# Editing an antibody Fv against a thermonuclease family protein

The binder covered a patch of loops and short helical stretches on a thermonuclease family protein from a Solirubrobacterales bacterium. This surface included the target's C-terminal end, several acidic side chains and exposed backbone.

Target sequence: MAKVDRVVDGDTAKVFVNGQDEYVRYIGIDTPESVKEGAPVECYGKEASRYNEQLLARNPQVRLVFDREKRDQYGRLLAYVYSGPILLQSELLRGGYATTLEIPPNTSKADQFAELESEAREAGRGLWSAC

Starting design: VH: EVQLQESGPSLVKPSQTLSLTCSVTGVSITDFPANWIRKFPGNKFEYMGYIEPDGSANYNPSLKSRISFTRDTSKNQFYLKLNSVTTEDTATYYCAIGMFSIWGAGTTVTVSS VL: DVVMTQSPVSLPVSLGDQASISCRSSQSLVRSTGTNLLHWFLQKPGQSPKLLIYKASNRASGVPDRFSGSGSGTDFTFKISRVEAEDLGVYFCFQVLYNPLTFGGGTKLEIK

Computed backbone of the complex, before any changes:
């Protein structure tokens, strides 16, 4: 179990886990950038970040489920993030706040995420209408 | 079949507020953001912004002080208000959805005294 | 704002010719995922804009395969392999990566 300290953007959060502060990068998705220094805000980036906050607001205690590689080259934890029964990646994709980003070997949910992305795209949700 | 249709006055005097309606048929507006775009004489497009299903909006900063978007889900309509218009606001106004794959027919607005 | 520059402004062609239109952006339009967030539209006289190419290279539904798009980053190209009379109008590129979204100035395709 980890406690969310704050949302960084739509696909990243700062958490406290095992007595340490960690950054968690959500496996399998990419959200538009909202806080990158020196860059303009991307279309739907603030919306994705706000939706990530909303998903966590009622339960900031999350379960981190790892795939084959636990950390990226920047030292962030790579995880599927559950807030109770809710998988955050699934809700971000379903709402049109994210696109899929599959980086081997962490591809255990790739087919599931592709289906959710297609559903959001076909329905014109979120970024699939605004951008 | 999803269709969008813009409506409103064709002539507005300077300093007045322009009000436009985008009417949507074939799909409920509760599930997707909608965009407003205008085209000036001379083939110059300007993106104006979008409104979210929850009613919040993202505006082009160049218009932020003068523009507002609203919606009415019971009428299945989006609305644009542009305050303090000048002749520079003369344009054809469009609404669009679906990653700009579906556009309304457009409504031409002239600002003139 | 991202500046979009199209060339040429006017492109006279004969029916059956190949047409090529350039679009350049003042900032890269590629996301970290490799996707280029640039669209191409046609507006025929008296009609609404029609999406032809999305995300630099993908044809929209119902768009004939004589239309294609290519390029990445800041330089993009739109091509018609064999121009037909129904292709007349003004072609626009449109970047959708950075707010505010911005359009190119247009290229008028016309028959000689």

The structures and effects described here are plausible predictions from a computational model, and none was measured. Residues are numbered sequentially along each chain, and binder residues are marked VH or VL. Each trial was compared with the reference, the best design up to that point.

## Trial 1: VH F100K

VH Phe100, in CDR-H3, rested against the target's Ala130 and Cys131. With F100K, the overall complex seemed more tightly bound in the model, and the variant became the reference.

The lysine hydrogen-bonded to the backbone of the target's Ser129, Ala130 and Cys131. VH Tyr47 also reached that backbone, while VH Met99 lost a bond to it. Carbonyl oxygens are exposed where a helix ends, and they probably suited an ammonium group better than a phenyl ring.

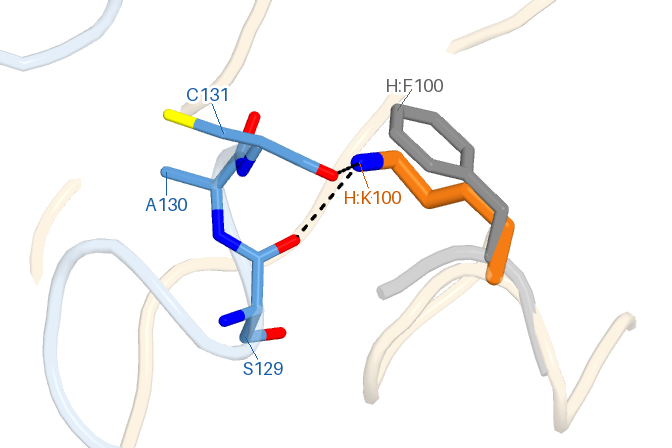
VH F100K beside target Ser129, Ala130 and Cys131, with the old side chain gray, the new one orange and target residues blue. Only one of the repeated predictions is pictured each time, with dashes for its possible hydrogen bonds; the discussion ignores those that don't recur across predictions.

## Trial 2: VL N99H

VL Asn99, in CDR-L3, made a backbone-to-backbone hydrogen bond with the target's Val41 and touched Cys43. The N99H variant was predicted to bind about as strongly as the reference, which stayed in place.

Histidine kept the Val41 bond but lost the Cys43 contact. The main chain, which the edit preserved, probably did much of the work here.

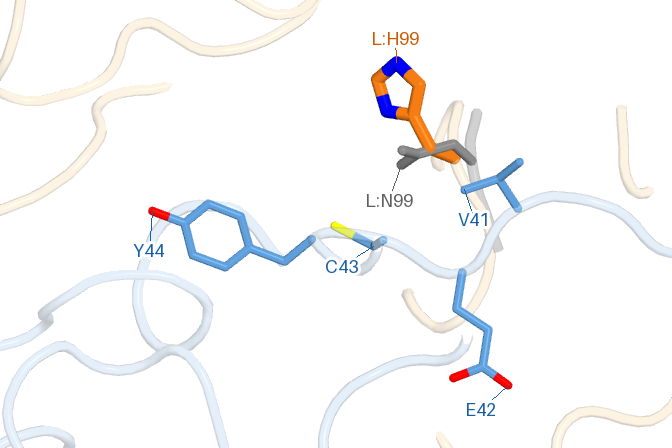
VL N99H near target Val41, Glu42, Cys43 and Tyr44.

## Trial 3: VH K100Y + VL R31H

VH Lys100 held the target's terminal backbone. VL Arg31, in CDR-L1, formed salt bridges with the target's Asp30 and Glu42 and hydrogen bonds with Thr99 and the Thr31 backbone. In this binder, K100Y + R31H sharply reduced predicted binding, and the pair was discarded.

The model could not place the variant reliably. Both edits removed a positive charge from a polar site, but their shares of the loss could not be separated.

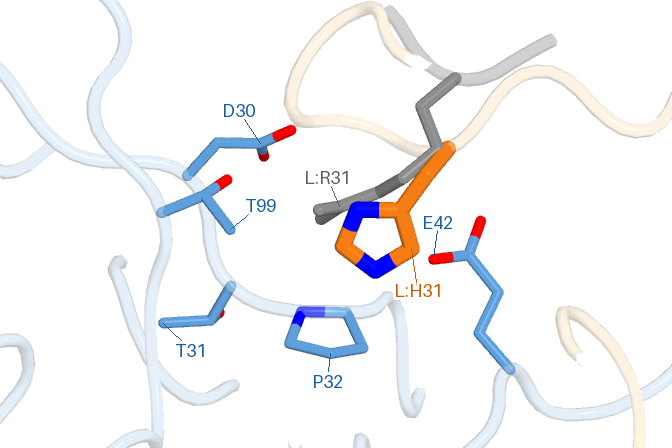
VL R31H near target Asp30, Thr31, Glu42 and Thr99, with the variant laid onto the earlier design's pose.

## Trial 4: VL R31L

VL Arg31 bridged the target's acidic Asp30 and Glu42. For R31L, computed binding deteriorated greatly relative to the reference, so arginine stayed.

No dependable pose emerged. Leucine offers neither charge nor side-chain hydrogen bonds, and this single edit suggested that the acidic site needed them.

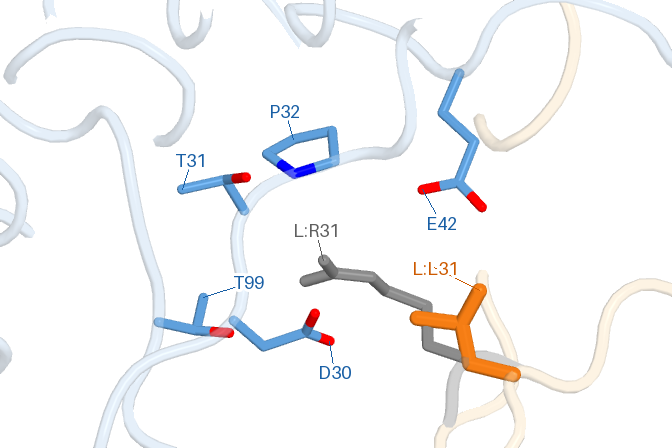
VL R31L near target Asp30, Thr31, Glu42 and Thr99, with the variant laid onto the earlier design's pose.

## Trial 5: VH E52Y

VH Glu52, in CDR-H2, lay against the target's Tyr44 and hydrogen-bonded to it, close to the like charge of Glu47. E52Y, compared with the reference, was predicted to reduce affinity greatly and was rejected.

The binder's position became uncertain. Although tyrosine removed the like charge, its ring may have been too bulky beside the target's Tyr44.

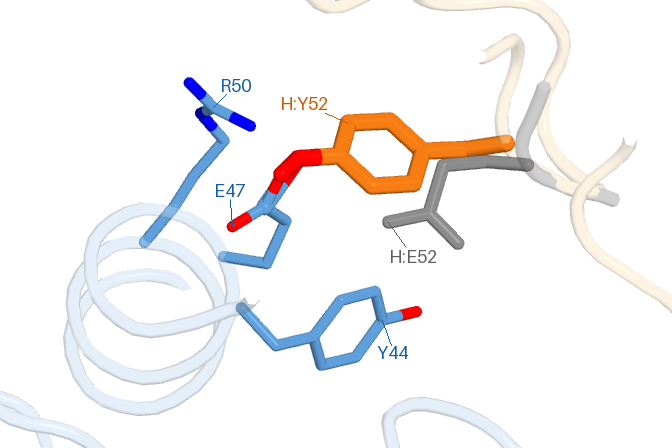
VH E52Y near target Tyr44, Glu47 and Arg50.

## Trial 6: VH G98L

VH Gly98, in CDR-H3, hydrogen-bonded through its backbone to the target's Ser129. With G98L, the modelled complex seemed far more loosely bound, and glycine was retained.

Leucine still bonded to Ser129 and added contact with Cys131. However, VH Lys100 lost its bonds to the target's Ser129 and Ala130 while gaining one to Glu122, and VH Tyr47 let go of Ala130. Making room for a side chain apparently disrupted the surrounding network.

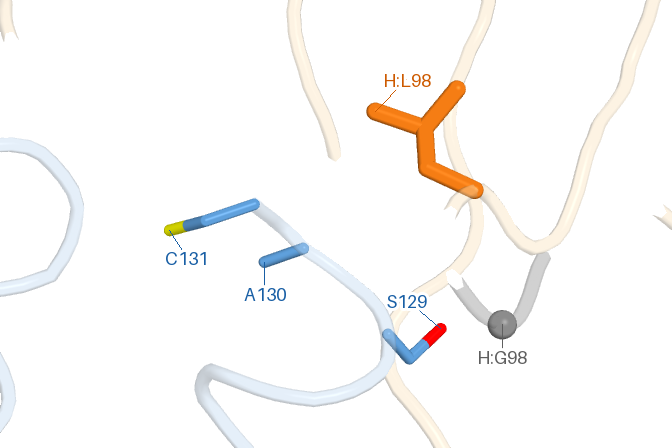
VH G98L near target Ser129, Ala130 and Cys131, with the old binder laid onto the new pose.

## Trial 7: VH F32I

VH Phe32, in CDR-H1, only grazed the target's Ala123, Gly124 and Ser129. The F32I variant was predicted to bind more strongly and became the reference.

Isoleucine brushed the same residues just as lightly, so the contacts did not explain the gain.

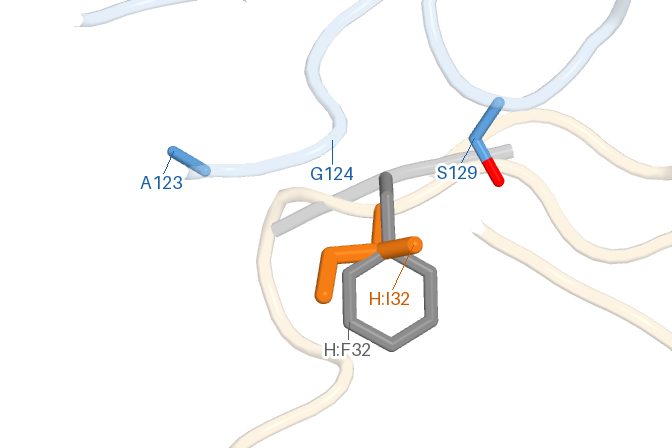
VH F32I near target Ala123, Gly124 and Ser129.

## Trial 8: VH K100L

VH Lys100 donated hydrogen bonds to the target's backbone from Ser129 to Cys131. In this binder, K100L greatly reduced expected binding and was not kept.

Leucine made only faint contact with Ser129. New bonds from VH Glu52 and VH Ser56 to the target's Arg50 did not compensate. As with the original phenylalanine, a nonpolar side chain probably left the terminal carbonyls unsatisfied.

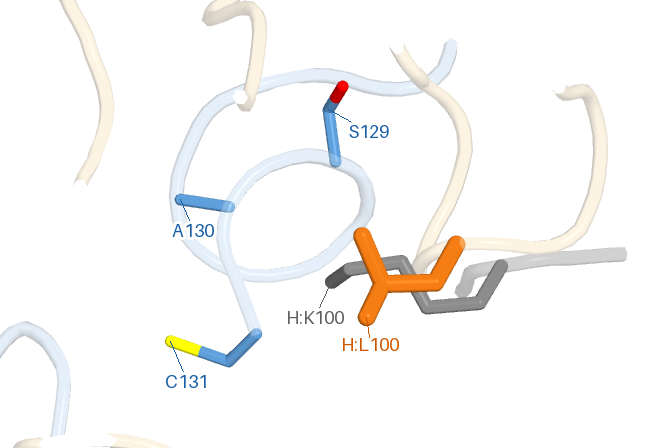
VH K100L beside target Ser129, Ala130 and Cys131.

## Trial 9: VL L97K

VL Leu97, in CDR-L3, leaned on the target's Glu42 and paired its backbone with that of Cys43. For L97K, predicted binding remained essentially unchanged, and so did the reference.

Lysine reproduced both contacts without forming a salt bridge to Glu42. Its hydrocarbon stem probably stood in for leucine, while the nearby acid offered no evident reward for its charge.

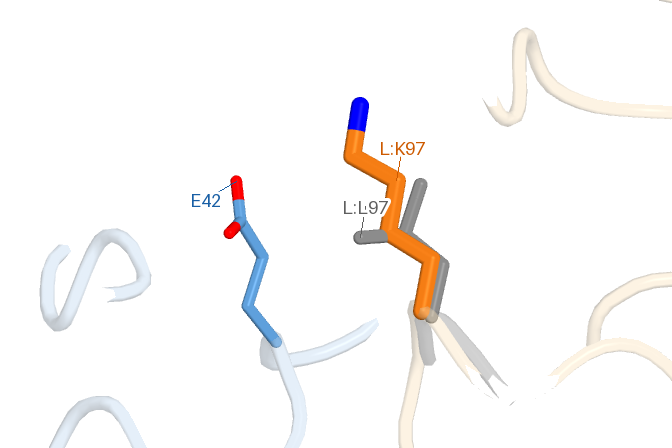
VL L97K beside target Glu42.

## Trial 10: VH Y50D + VL N99I

VH Tyr50, in CDR-H2, contacted the target's Tyr44 and Ala130 and hydrogen-bonded to Glu47. VL Asn99 lay along the target's Val41 and Cys43. Y50D + N99I, compared with the reference, was predicted to lower affinity greatly, and neither edit was adopted.

The model found no convincing arrangement. An aspartate facing the target's Glu47 was a plausible cause, but this trial could not separate it from the isoleucine.

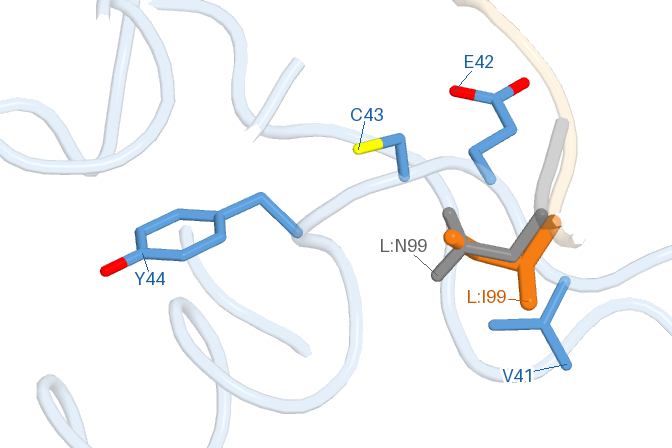
VL N99I near target Val41, Glu42, Cys43 and Tyr44.

## Trial 11: VL S32D + VL L101D

VL Ser32 lightly touched the target's Asp30, and VL Leu101 sat against the target's Cys43 and Cys131. With S32D + L101D, the predicted complex seemed much more loosely bound, and the reference stood.

No trustworthy pose was obtained. One new carboxylate may have repelled Asp30, while the other replaced a nonpolar contact. Either could have been responsible.

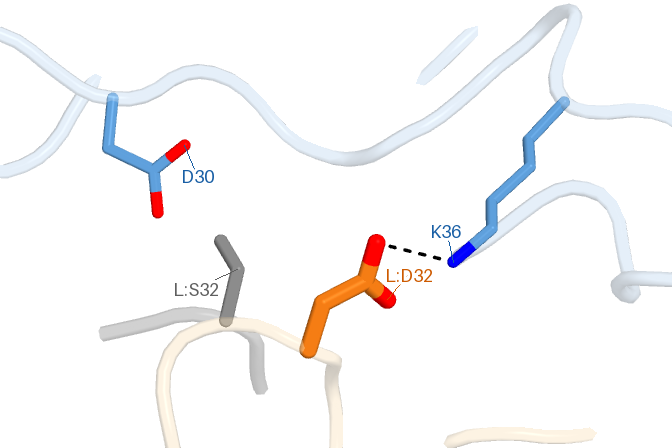
VL S32D near target Asp30 and Lys36.

## Trial 12: VH G98P + VH K100F

VH Gly98 bonded to the target's Ser129, and VH Lys100 to the backbone from there to Cys131. The G98P + K100F variant was predicted to bind far less strongly than the reference and was set aside.

Its placement was unreliable. Proline constrains a loop and lacks a backbone NH, while phenylalanine undid the first trial's edit. Both may have contributed.

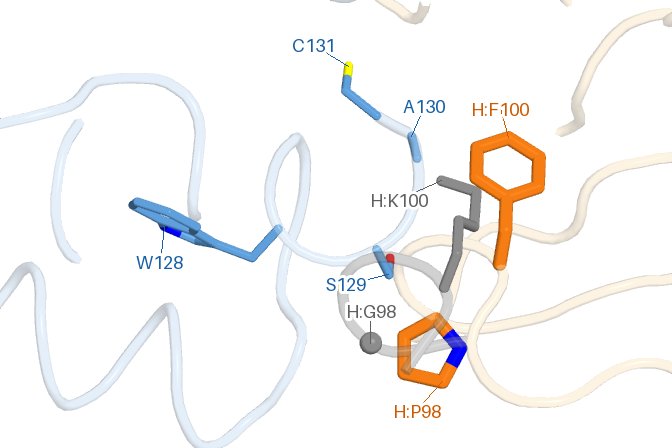
VH G98P + VH K100F near target Trp128, Ser129, Ala130 and Cys131.

## Trial 13: VH E52V + VL N99L

VH Glu52 bonded to the target's Tyr44 near Glu47, while VL Asn99 met the target's Val41 and Cys43. In this binder, E52V + N99L boosted predicted binding, and both edits entered the reference.

Valine stayed against Tyr44, giving up the hydrogen bond but removing the like charge without tyrosine's bulk. Leucine kept asparagine's contacts and also touched Glu42. VH Tyr50 gained a bond to the target's Tyr44 backbone and VH Ser56 one to Arg50, while VH Tyr47 and VH Lys100 each lost a bond to the terminal backbone. Less repulsion and closer packing were both plausible, but neither edit was tested alone.

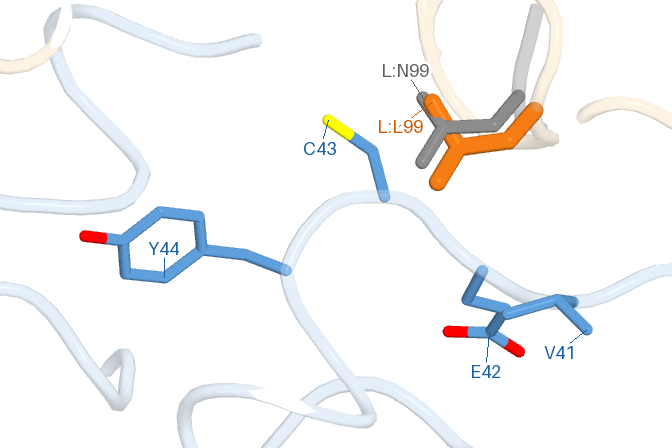
VL N99L near target Val41, Glu42, Cys43 and Tyr44.

## Trial 14: VH Y50D

VH Tyr50 now nestled among the target's Tyr44, Glu47 and Ala130, hydrogen-bonding to Glu47 and the Tyr44 backbone. For Y50D, modelled binding deteriorated sharply relative to the reference, so tyrosine remained.

Aspartate lost these contacts and put a negative charge near Glu47, probably adding repulsion to the lost packing. This edit could therefore have sufficed to explain trial 10, leaving the effect of VL N99I unknown.

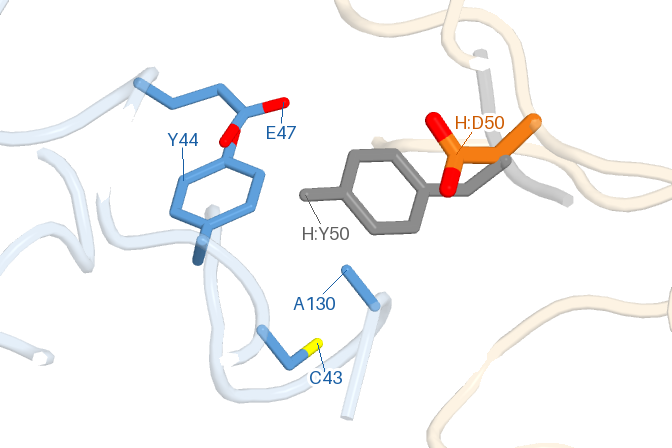
VH Y50D near target Cys43, Tyr44, Glu47 and Ala130.

## The resulting design

The best design came from trial 13 and carried VH F32I + VH E52V + VH F100K + VL N99L. It was predicted to bind far better than the starting design, with a confidently modelled interface.

Final design: VH: EVQLQESGPSLVKPSQTLSLTCSVTGVSITDIPANWIRKFPGNKFEYMGYIVPDGSANYNPSLKSRISFTRDTSKNQFYLKLNSVTTEDTATYYCAIGMKSIWGAGTTVTVSS VL: DVVMTQSPVSLPVSLGDQASISCRSSQSLVRSTGTNLLHWFLQKPGQSPKLLIYKASNRASGVPDRFSGSGSGTDFTFKISRVEAEDLGVYFCFQVLYLPLTFGGGTKLEIK

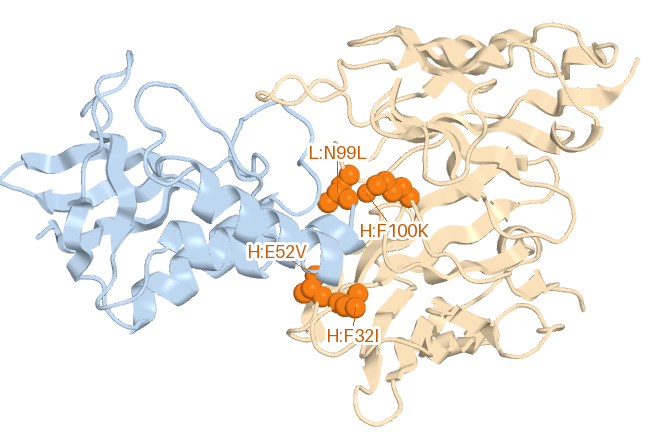
The whole final complex, with the target pale blue, the binder pale orange and side chains that differ from the start as orange spheres.

## What this target wants from a binder

At the target's Ser129 to Cys131, the predictions favored hydrogen-bond donors and a close backbone approach, supported by VH Pro33, Asn35 and Gly98. They preferred lysine at VH 100, and arginine at VL 31 facing the target's Asp30 and Glu42. The case for these two rested on the substitutions, since neither stood out among the final model's contacts.

Around the target's Tyr44 and Glu47, they favored tyrosine at VH 50 and, less certainly, a small neutral residue at VH 52. Along the target's Val41 to Cys43, VL 97 and VL 99 supplied backbone bonds and tolerated some side-chain variety, with VL Tyr98 and VL Leu101 packing alongside. Isoleucine was preferred to phenylalanine at VH 32, for no clear reason.

The predictions argued against adding acids beside the target's own, putting bulk at VH 52 or VH 98, and trading either positive charge for a nonpolar side chain.